Biochemist: Which surface of arsenate reductase does this 94-residue minibinder cover?

The target is: MLKIYGIKNCNSMKKAFDALNAKGLSYEFHDYKKQGIDAKTLQDWLEKIGAETILNKKGTTWRKLSPEQQAFALTSEANLIETIIAQPSLIKRPVLKTSEGYVVGFDEAAYQQLSS

The starting binder is: SREYRRRQAEEVFGAFKEVGERAREKARRARRRLREGEGITRAEVRELFNSAKRSFAVLEEAARKYRGRVDPSLVREIRRELEEAIRILRRLLS

Here is the predicted structure of the unmutated complex.
């Protein structure tokens, strides 16, 4: 079972959903906006994927954080997790969990290689 | 990665440099406002003080975590700015 995380109102999410649907693949959708994200999931992602790949510093959510908040978030993994839980839109989207690992962002080639 | 962690230290202390400068500026402005009767409240001064104290605590945590990856003179500069802000604000609250 594939699991895709993100926010519905995003071009990259639409592309991901379209790609999965076109291949007839079953998946569960986790909506950050409605469900948030828990510390256990973030710890796993930081270990397996890495903060550089997960954290969206180029979006407005990061840029609207005060310098104090940005420094706090980058000081430790615990602080980063706390910061992301408070504002899950700081996570890049989509995050696709497969049996073999994770695909972060919409990657057309990676999505075309998916099998059930 | 090793490169990511090095760049992370640069980002952390770059942000702290701005935090220190802003804290010092805000403290000096608060003192000026009181002298000129511009109506700064005790609650506003206390919030600036608490914010500077929190920033100082996080700076010390970061300095320990990133030991050897940051120029010590930069850390001393930021520390000095936050200490000045705290000193000014404490005097205004006393």
């Amino acid at each position: 079972m594939l699991k895709i995380y993100g926010i519905k109102n995003c071009n990259s999410m639409k592309k991901a959903f379209d790609a999965l649907n076109a291949k007839g693949l079953s998946y569960e959708f986790h909506d950050y906006k409605k469900q948030g994200i828990d510390a256990k999931t973030l710890q796993d992602w930081l270990e397996k994927i890495g903060a550089e790949t997960i954290l969206n510093k180029k979006g407005t959510t990061w840029r609207k954080l005060s310098p104090e908040q940005q420094a706090f978030a980058l000081t430790s993994e615990a602080n980063l997790i706390e910061t992301i839980i408070a504002q899950p839109s700081l996570i890049k989207r989509p995050v696709l969990k497969t049996s073999e690992g994770y695909v972060v962002g919409f990657d057309e080639a990676a999505y075309q290689q998916l099998s059930s | 990665s090793r490169e990511y962690r090095r760049r992370q230290a640069e980002e952390v202390f770059g942000a702290f440099k701005e935090v220190g400068e802003r804290a010092r500026e805000k403290a000096r402005r608060a003192r000026r406002r009181l002298r000129e009767g511009e109506g700064i409240t005790r609650a506003e001064v206390r919030e600036l003080f608490n914010s500077a104290k929190r920033s100082f605590a996080v700076l010390e945590e970061a300095a320990r975590k990133y030991r050897g990856r940051v120029d010590p003179s930069l850390v001393r500069e930021i520390r000095r700015e936050l200490e000045e802000a705290i000193r000014i604000l404490r005097r205004l609250l006393s």

Structural biologist: Mainly a helical stretch from target P67 to T75, with E52 and K57 nearby. The binder's first helix runs along it, and its second meets target F72, L74 and T75. Every structure and outcome here is a computed prediction, not a measurement. Each step is made from, and compared with, the best design so far, the incumbent.

Biochemist: Does A15I give the binder better affinity than it starts with?

Structural biologist: Yes, far better predicted affinity. In the first helix, alanine touches only target A71, whereas isoleucine also reaches P67 and Q70. The larger nonpolar side chain probably fills spare room, outweighing a lost contact between binder E11 and target L74. This becomes the incumbent.

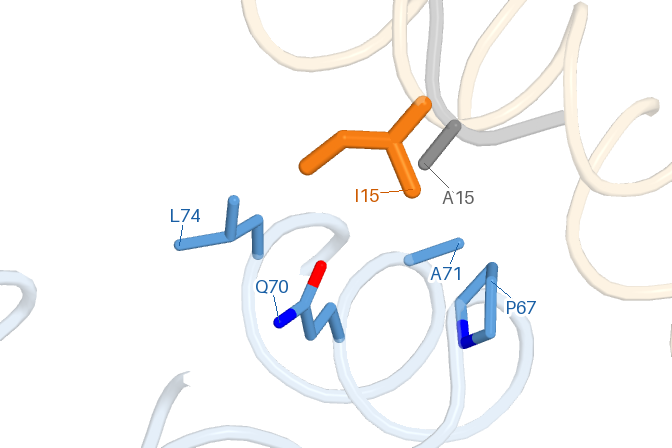
A15I, with the old side chain gray, the new one orange, and target P67, Q70, A71 and L74 blue. The close-ups each come from a single predicted structure, whose polar contacts are dashed; only those that persist from model to model count as bonds in the text.

Biochemist: Would the E61I variant bind more weakly than the incumbent, or more strongly?

Structural biologist: Much more weakly, by prediction. Binder E61, in the second helix, rests against target T75, and with isoleucine the binder has no reliable placement. A branched, nonpolar residue may suit this spot less than a flexible acid.

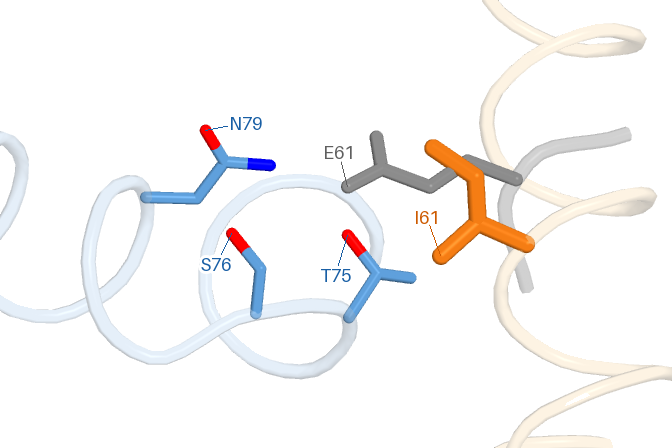
E61I beside target T75, S76 and N79.

Biochemist: Does E11W favour or disfavour binding?

Structural biologist: It strongly disfavours predicted binding. Binder E11, in the first helix, forms a salt bridge with target K57. Tryptophan still leans on that lysine but cannot pair with its charge, which probably accounts for the loss.

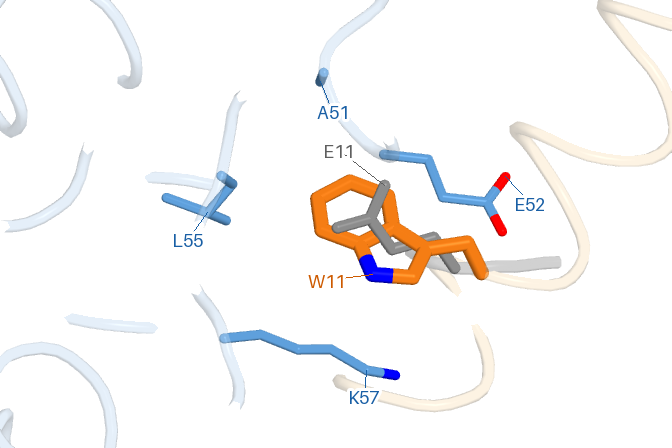
E11W with target A51, E52, L55 and K57, the old binder laid onto the new pose.

Biochemist: Tell me if V19W compromises binding.

Structural biologist: Yes, modelled binding is badly compromised. This first-helix valine nestles against target P67 and E68, while the variant has no dependable pose. The indole ring is presumably too bulky for the space.

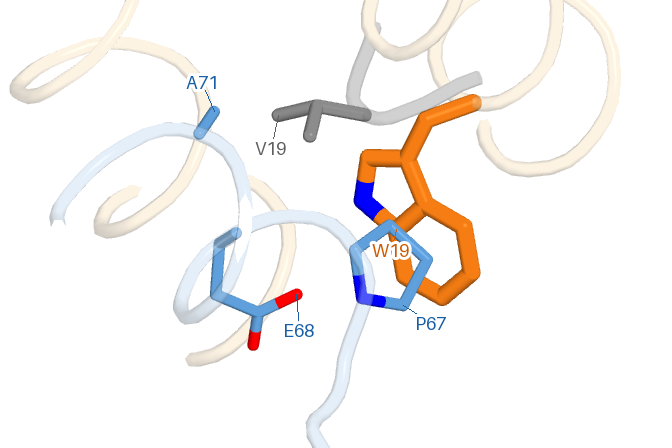
V19W beside target P67, E68 and A71.

Biochemist: Does E11D/E61D improve on the incumbent's affinity?

Structural biologist: No, expected affinity is far poorer. The glutamates reach target K57 and T75 respectively; with aspartates, the docking becomes uncertain. Both swaps keep the charge and remove a methylene, so reach seems to matter, though neither can be blamed individually.

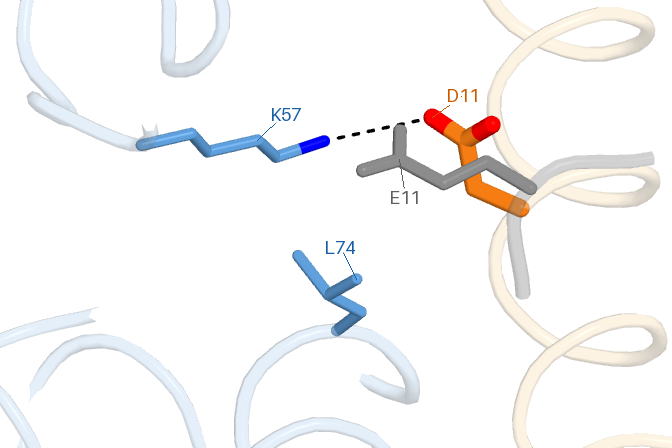
E11D beside target K57 and L74.

Biochemist: Would E11W/V58I bind more weakly or more strongly?

Structural biologist: Far more weakly, the prediction says. Binder W11 trades the salt bridge to target K57 for contacts with target A51, E52, L55 and L74. In the second helix, I58 keeps valine's contacts with target F72 and T75 and adds A71. Meanwhile, binder Y4 loses target E52, and binder I15 loses target P67. Since E11W fares badly alone, this says little about V58I.

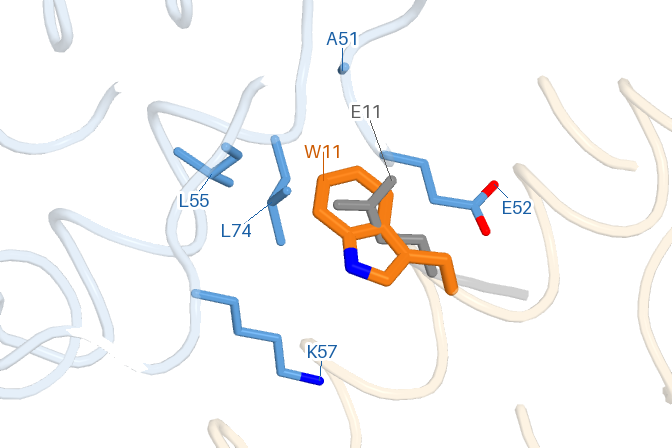
E11W with target A51, E52, L55, K57 and L74, the old binder laid onto the new pose.

Biochemist: Is V12W/E18Y favourable for binding or unfavourable?

Structural biologist: Highly unfavourable, as modelled. In the first helix, V12 touches target L74 and E18 touches target P67. With both aromatics in place, no convincing complex emerges. Crowding is plausible, but either swap could be responsible.

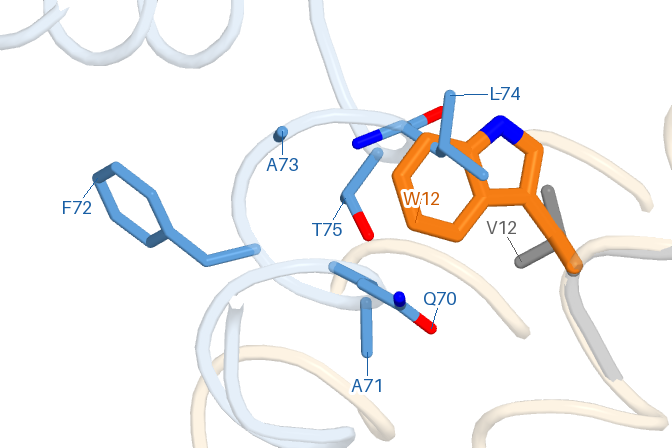
V12W with target Q70 through T75, the variant laid onto the earlier design's pose.

Biochemist: Does V58A compromise binding?

Structural biologist: Yes, predicted binding falls steeply. Binder V58 sits against target F72 and T75, and alanine leaves the pose in doubt. Removing two methyl groups probably strips away nonpolar contact that seats the second helix.

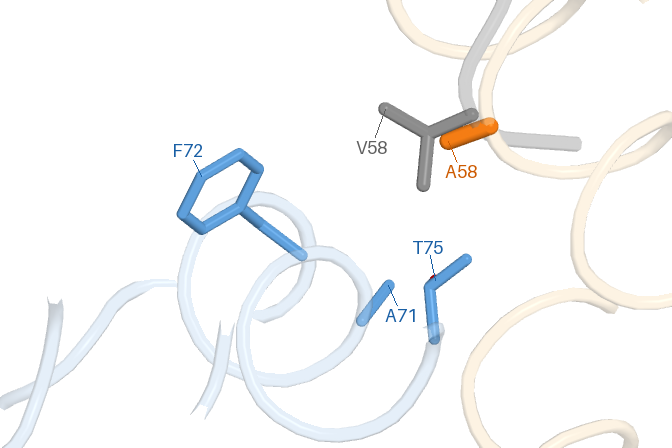
V58A beside target A71, F72 and T75.

Biochemist: Does F16Y bring better affinity?

Structural biologist: No, much poorer computed affinity. Either ring meets target A71 from the first helix, but other contacts shift. Binder E11 gains packing with target L74 and loses it with K57. Binder Y66 gains a hydrogen bond to the target's L74 backbone, while binder K65 loses one to the T75 backbone. The added hydroxyl may be awkward to accommodate, though these exchanges don't clearly explain so large a drop.

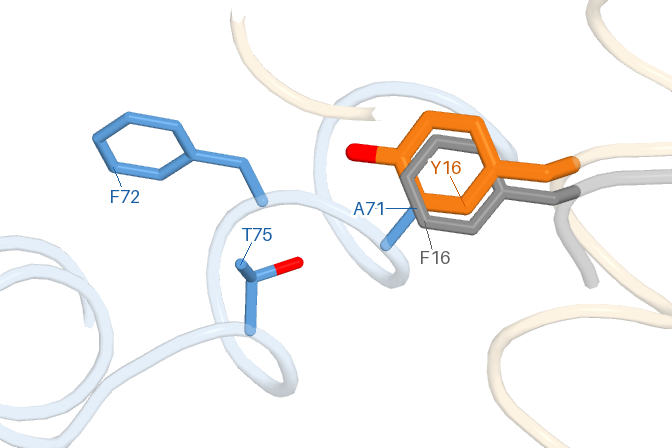
F16Y beside target A71, F72 and T75.

Biochemist: Would E61K make binding weaker or stronger?

Structural biologist: Much weaker, by prediction. Glutamate lies against target T75, whereas lysine only grazes it. The lost contact or the reversed charge could be the cause.

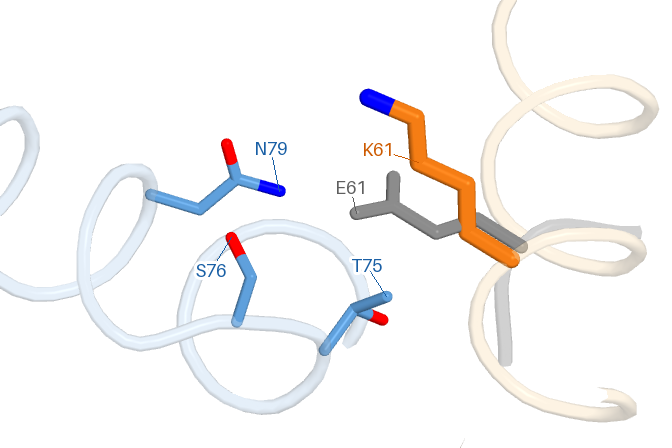
E61K beside target T75, S76 and N79.

Biochemist: Comment on whether E61H favours binding.

Structural biologist: It heavily disfavours modelled binding. Glutamate's contact with target T75 gives way to an unresolved arrangement. With isoleucine, lysine and histidine all faring poorly, I infer that the position prefers glutamate's combination of length and charge.

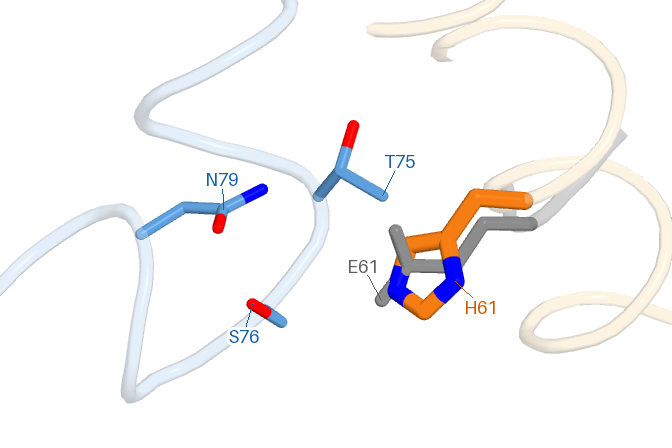
E61H beside target T75, S76 and N79.

Biochemist: Tell me if K26R/S51T compromises binding.

Structural biologist: It doesn't; it strengthens predicted binding. Binder position 26, in the first helix, only brushes target E68 as either lysine or arginine. In the second helix, S51 has no lasting contact, but T51 settles against that same glutamate. Threonine's extra methyl may help, although neither swap is isolated. Both join the incumbent.

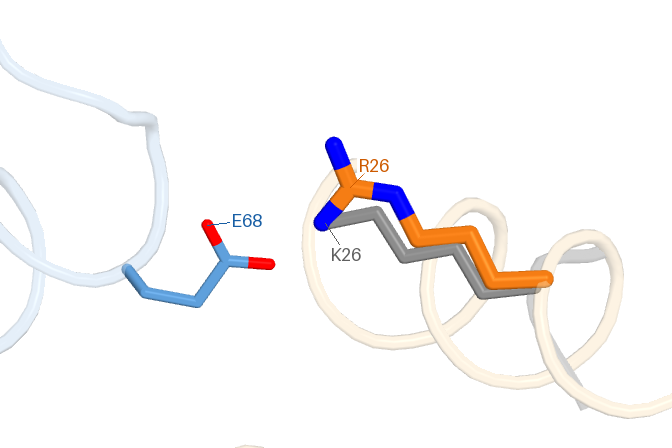
K26R beside target E68.

Biochemist: Does R7N give better affinity than that incumbent has?

Structural biologist: No, predicted affinity is about equal. The first-helix arginine forms a salt bridge with target E52, while asparagine finds no consistent partner. Exposed ion pairs often contribute little because water competes for them, which may apply here. The incumbent keeps R7.

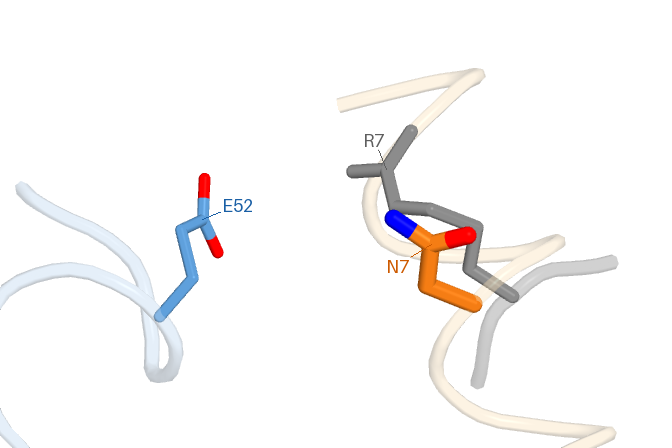
R7N beside target E52.

Biochemist: Would the V12L variant bind more weakly or more strongly?

Structural biologist: More strongly, as computed. Valine contacts target L74 alone, while leucine spans A71 and L74. One more carbon apparently extends the nonpolar fit without crowding it. The swap is carried forward.

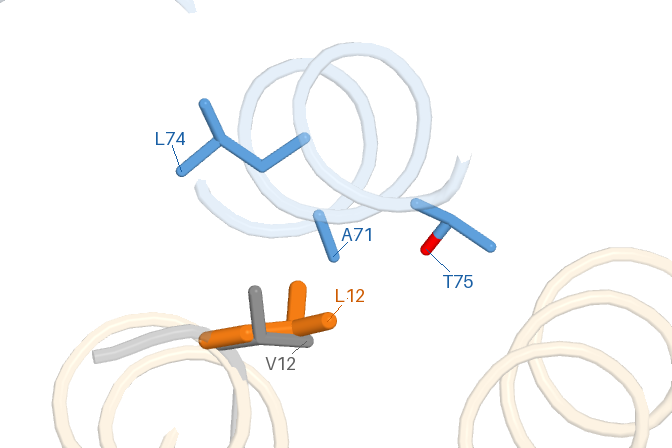
V12L beside target A71, L74 and T75.

Biochemist: Does E18P favour or disfavour binding?

Structural biologist: It sharply disfavours expected binding. Binder E18 rests on target P67, and the proline variant cannot be placed with confidence. Proline lacks the backbone amide hydrogen that a helix relies on, so it probably distorts the first helix amid its contacts.

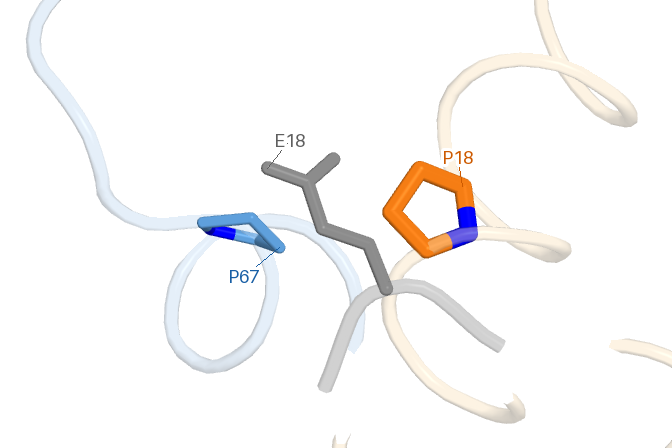
E18P beside target P67.

Biochemist: Is binding compromised by F16L/E18I?

Structural biologist: No, predicted binding is about the same. Binder position 16 still touches target A71, and 18 still touches target P67. Binder R7 and R26 gain salt bridges to target E52 and E68 respectively, and binder V58 reaches target A71, without net benefit. Both swaps may be tolerated, or their effects may cancel. The incumbent stays.

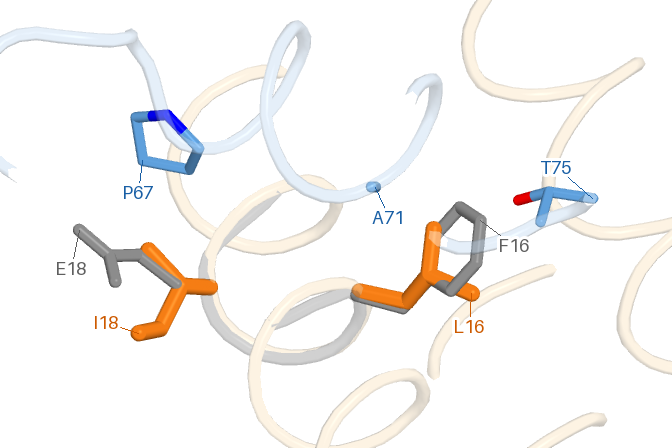
F16L/E18I beside target P67, A71 and T75.

Biochemist: Does E11W/L12M give better affinity?

Structural biologist: No, poorer modelled affinity. Binder W11 touches target K57, W62 and L74 but lacks glutamate's salt bridge. Methionine keeps leucine's contact with target L74 and drops A71, and binder T51 leaves target E68. The missing charge pair fits the other E11W results, though L12M may share the blame.

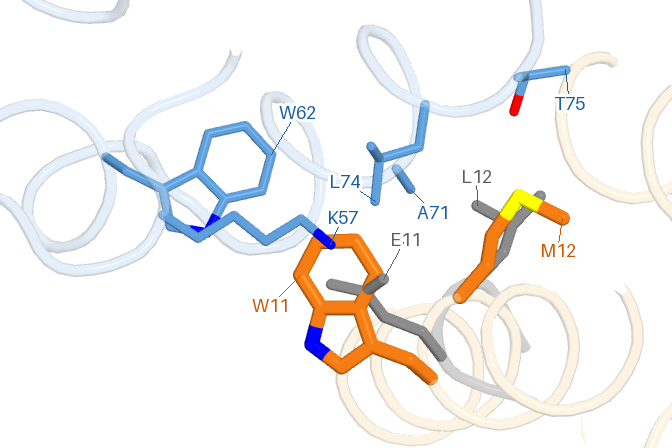
E11W/L12M beside target K57, W62, A71, L74 and T75.

Biochemist: Would R54K bind more weakly than the incumbent, or more strongly?

Structural biologist: Probably neither; the predictions are roughly equal. This second-helix arginine has no persistent target contact, while lysine lies against target F72. That added touch seems to be worth little, and the incumbent keeps R54.

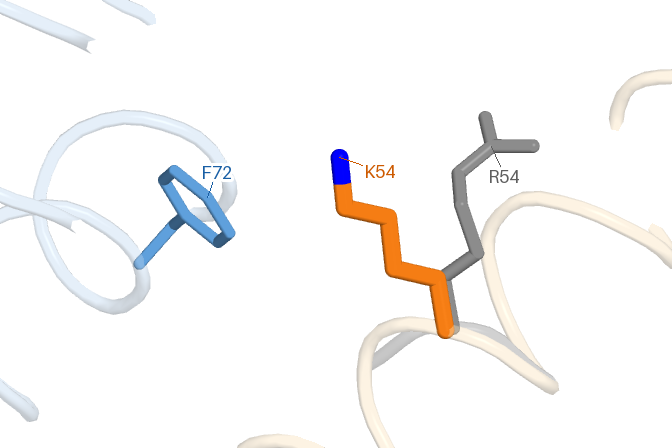
R54K beside target F72.

Biochemist: Which design comes out best overall?

Structural biologist: The one carrying V12L/A15I/K26R/S51T. It is predicted to bind far better than the start, with a confidently modelled interface.

Its sequence is: SREYRRRQAEELFGIFKEVGERARERARRARRRLREGEGITRAEVRELFNTAKRSFAVLEEAARKYRGRVDPSLVREIRRELEEAIRILRRLLS

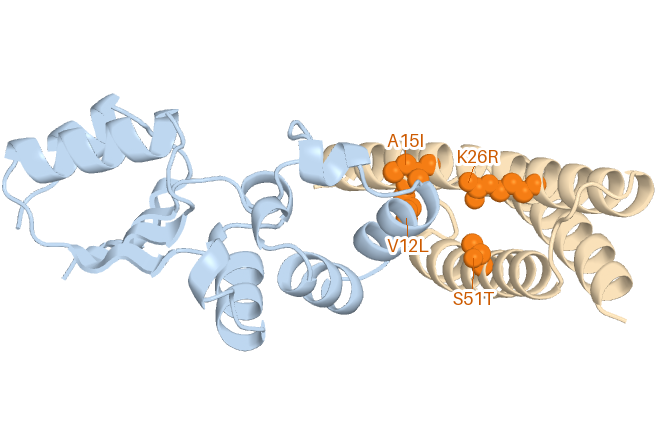
The final complex, with the target pale blue, the binder pale orange, and side chains that differ from the start as orange spheres.

Biochemist: So what does this target want from a binder?

Structural biologist: The predictions favour medium-sized nonpolar side chains along its helix: binder I15 against target P67, Q70 and A71, and binder L12 against target A71 and L74. They favour keeping valine at binder 19, by target P67 and E68, and at binder 58, by target F72 and T75. Binder 16 suits phenylalanine, with leucine tolerated alongside E18I.

Around that core, they favour glutamate at binder 11, pairing with target K57, and at binder 61, against target T75. Binder R26 and T51, near target E68, are favoured as a pair, while binder 7 and 54 accept the replacements tried.

They argue against tryptophan at binder 11 or 19, tyrosine at 16, proline at 18, alanine at 58, and isoleucine, lysine or histidine at 61, as well as the pairs E11D/E61D and V12W/E18Y. Predicted affinity benefits from modest, well-fitted increases in size, and an extra contact alone is no assurance of a gain.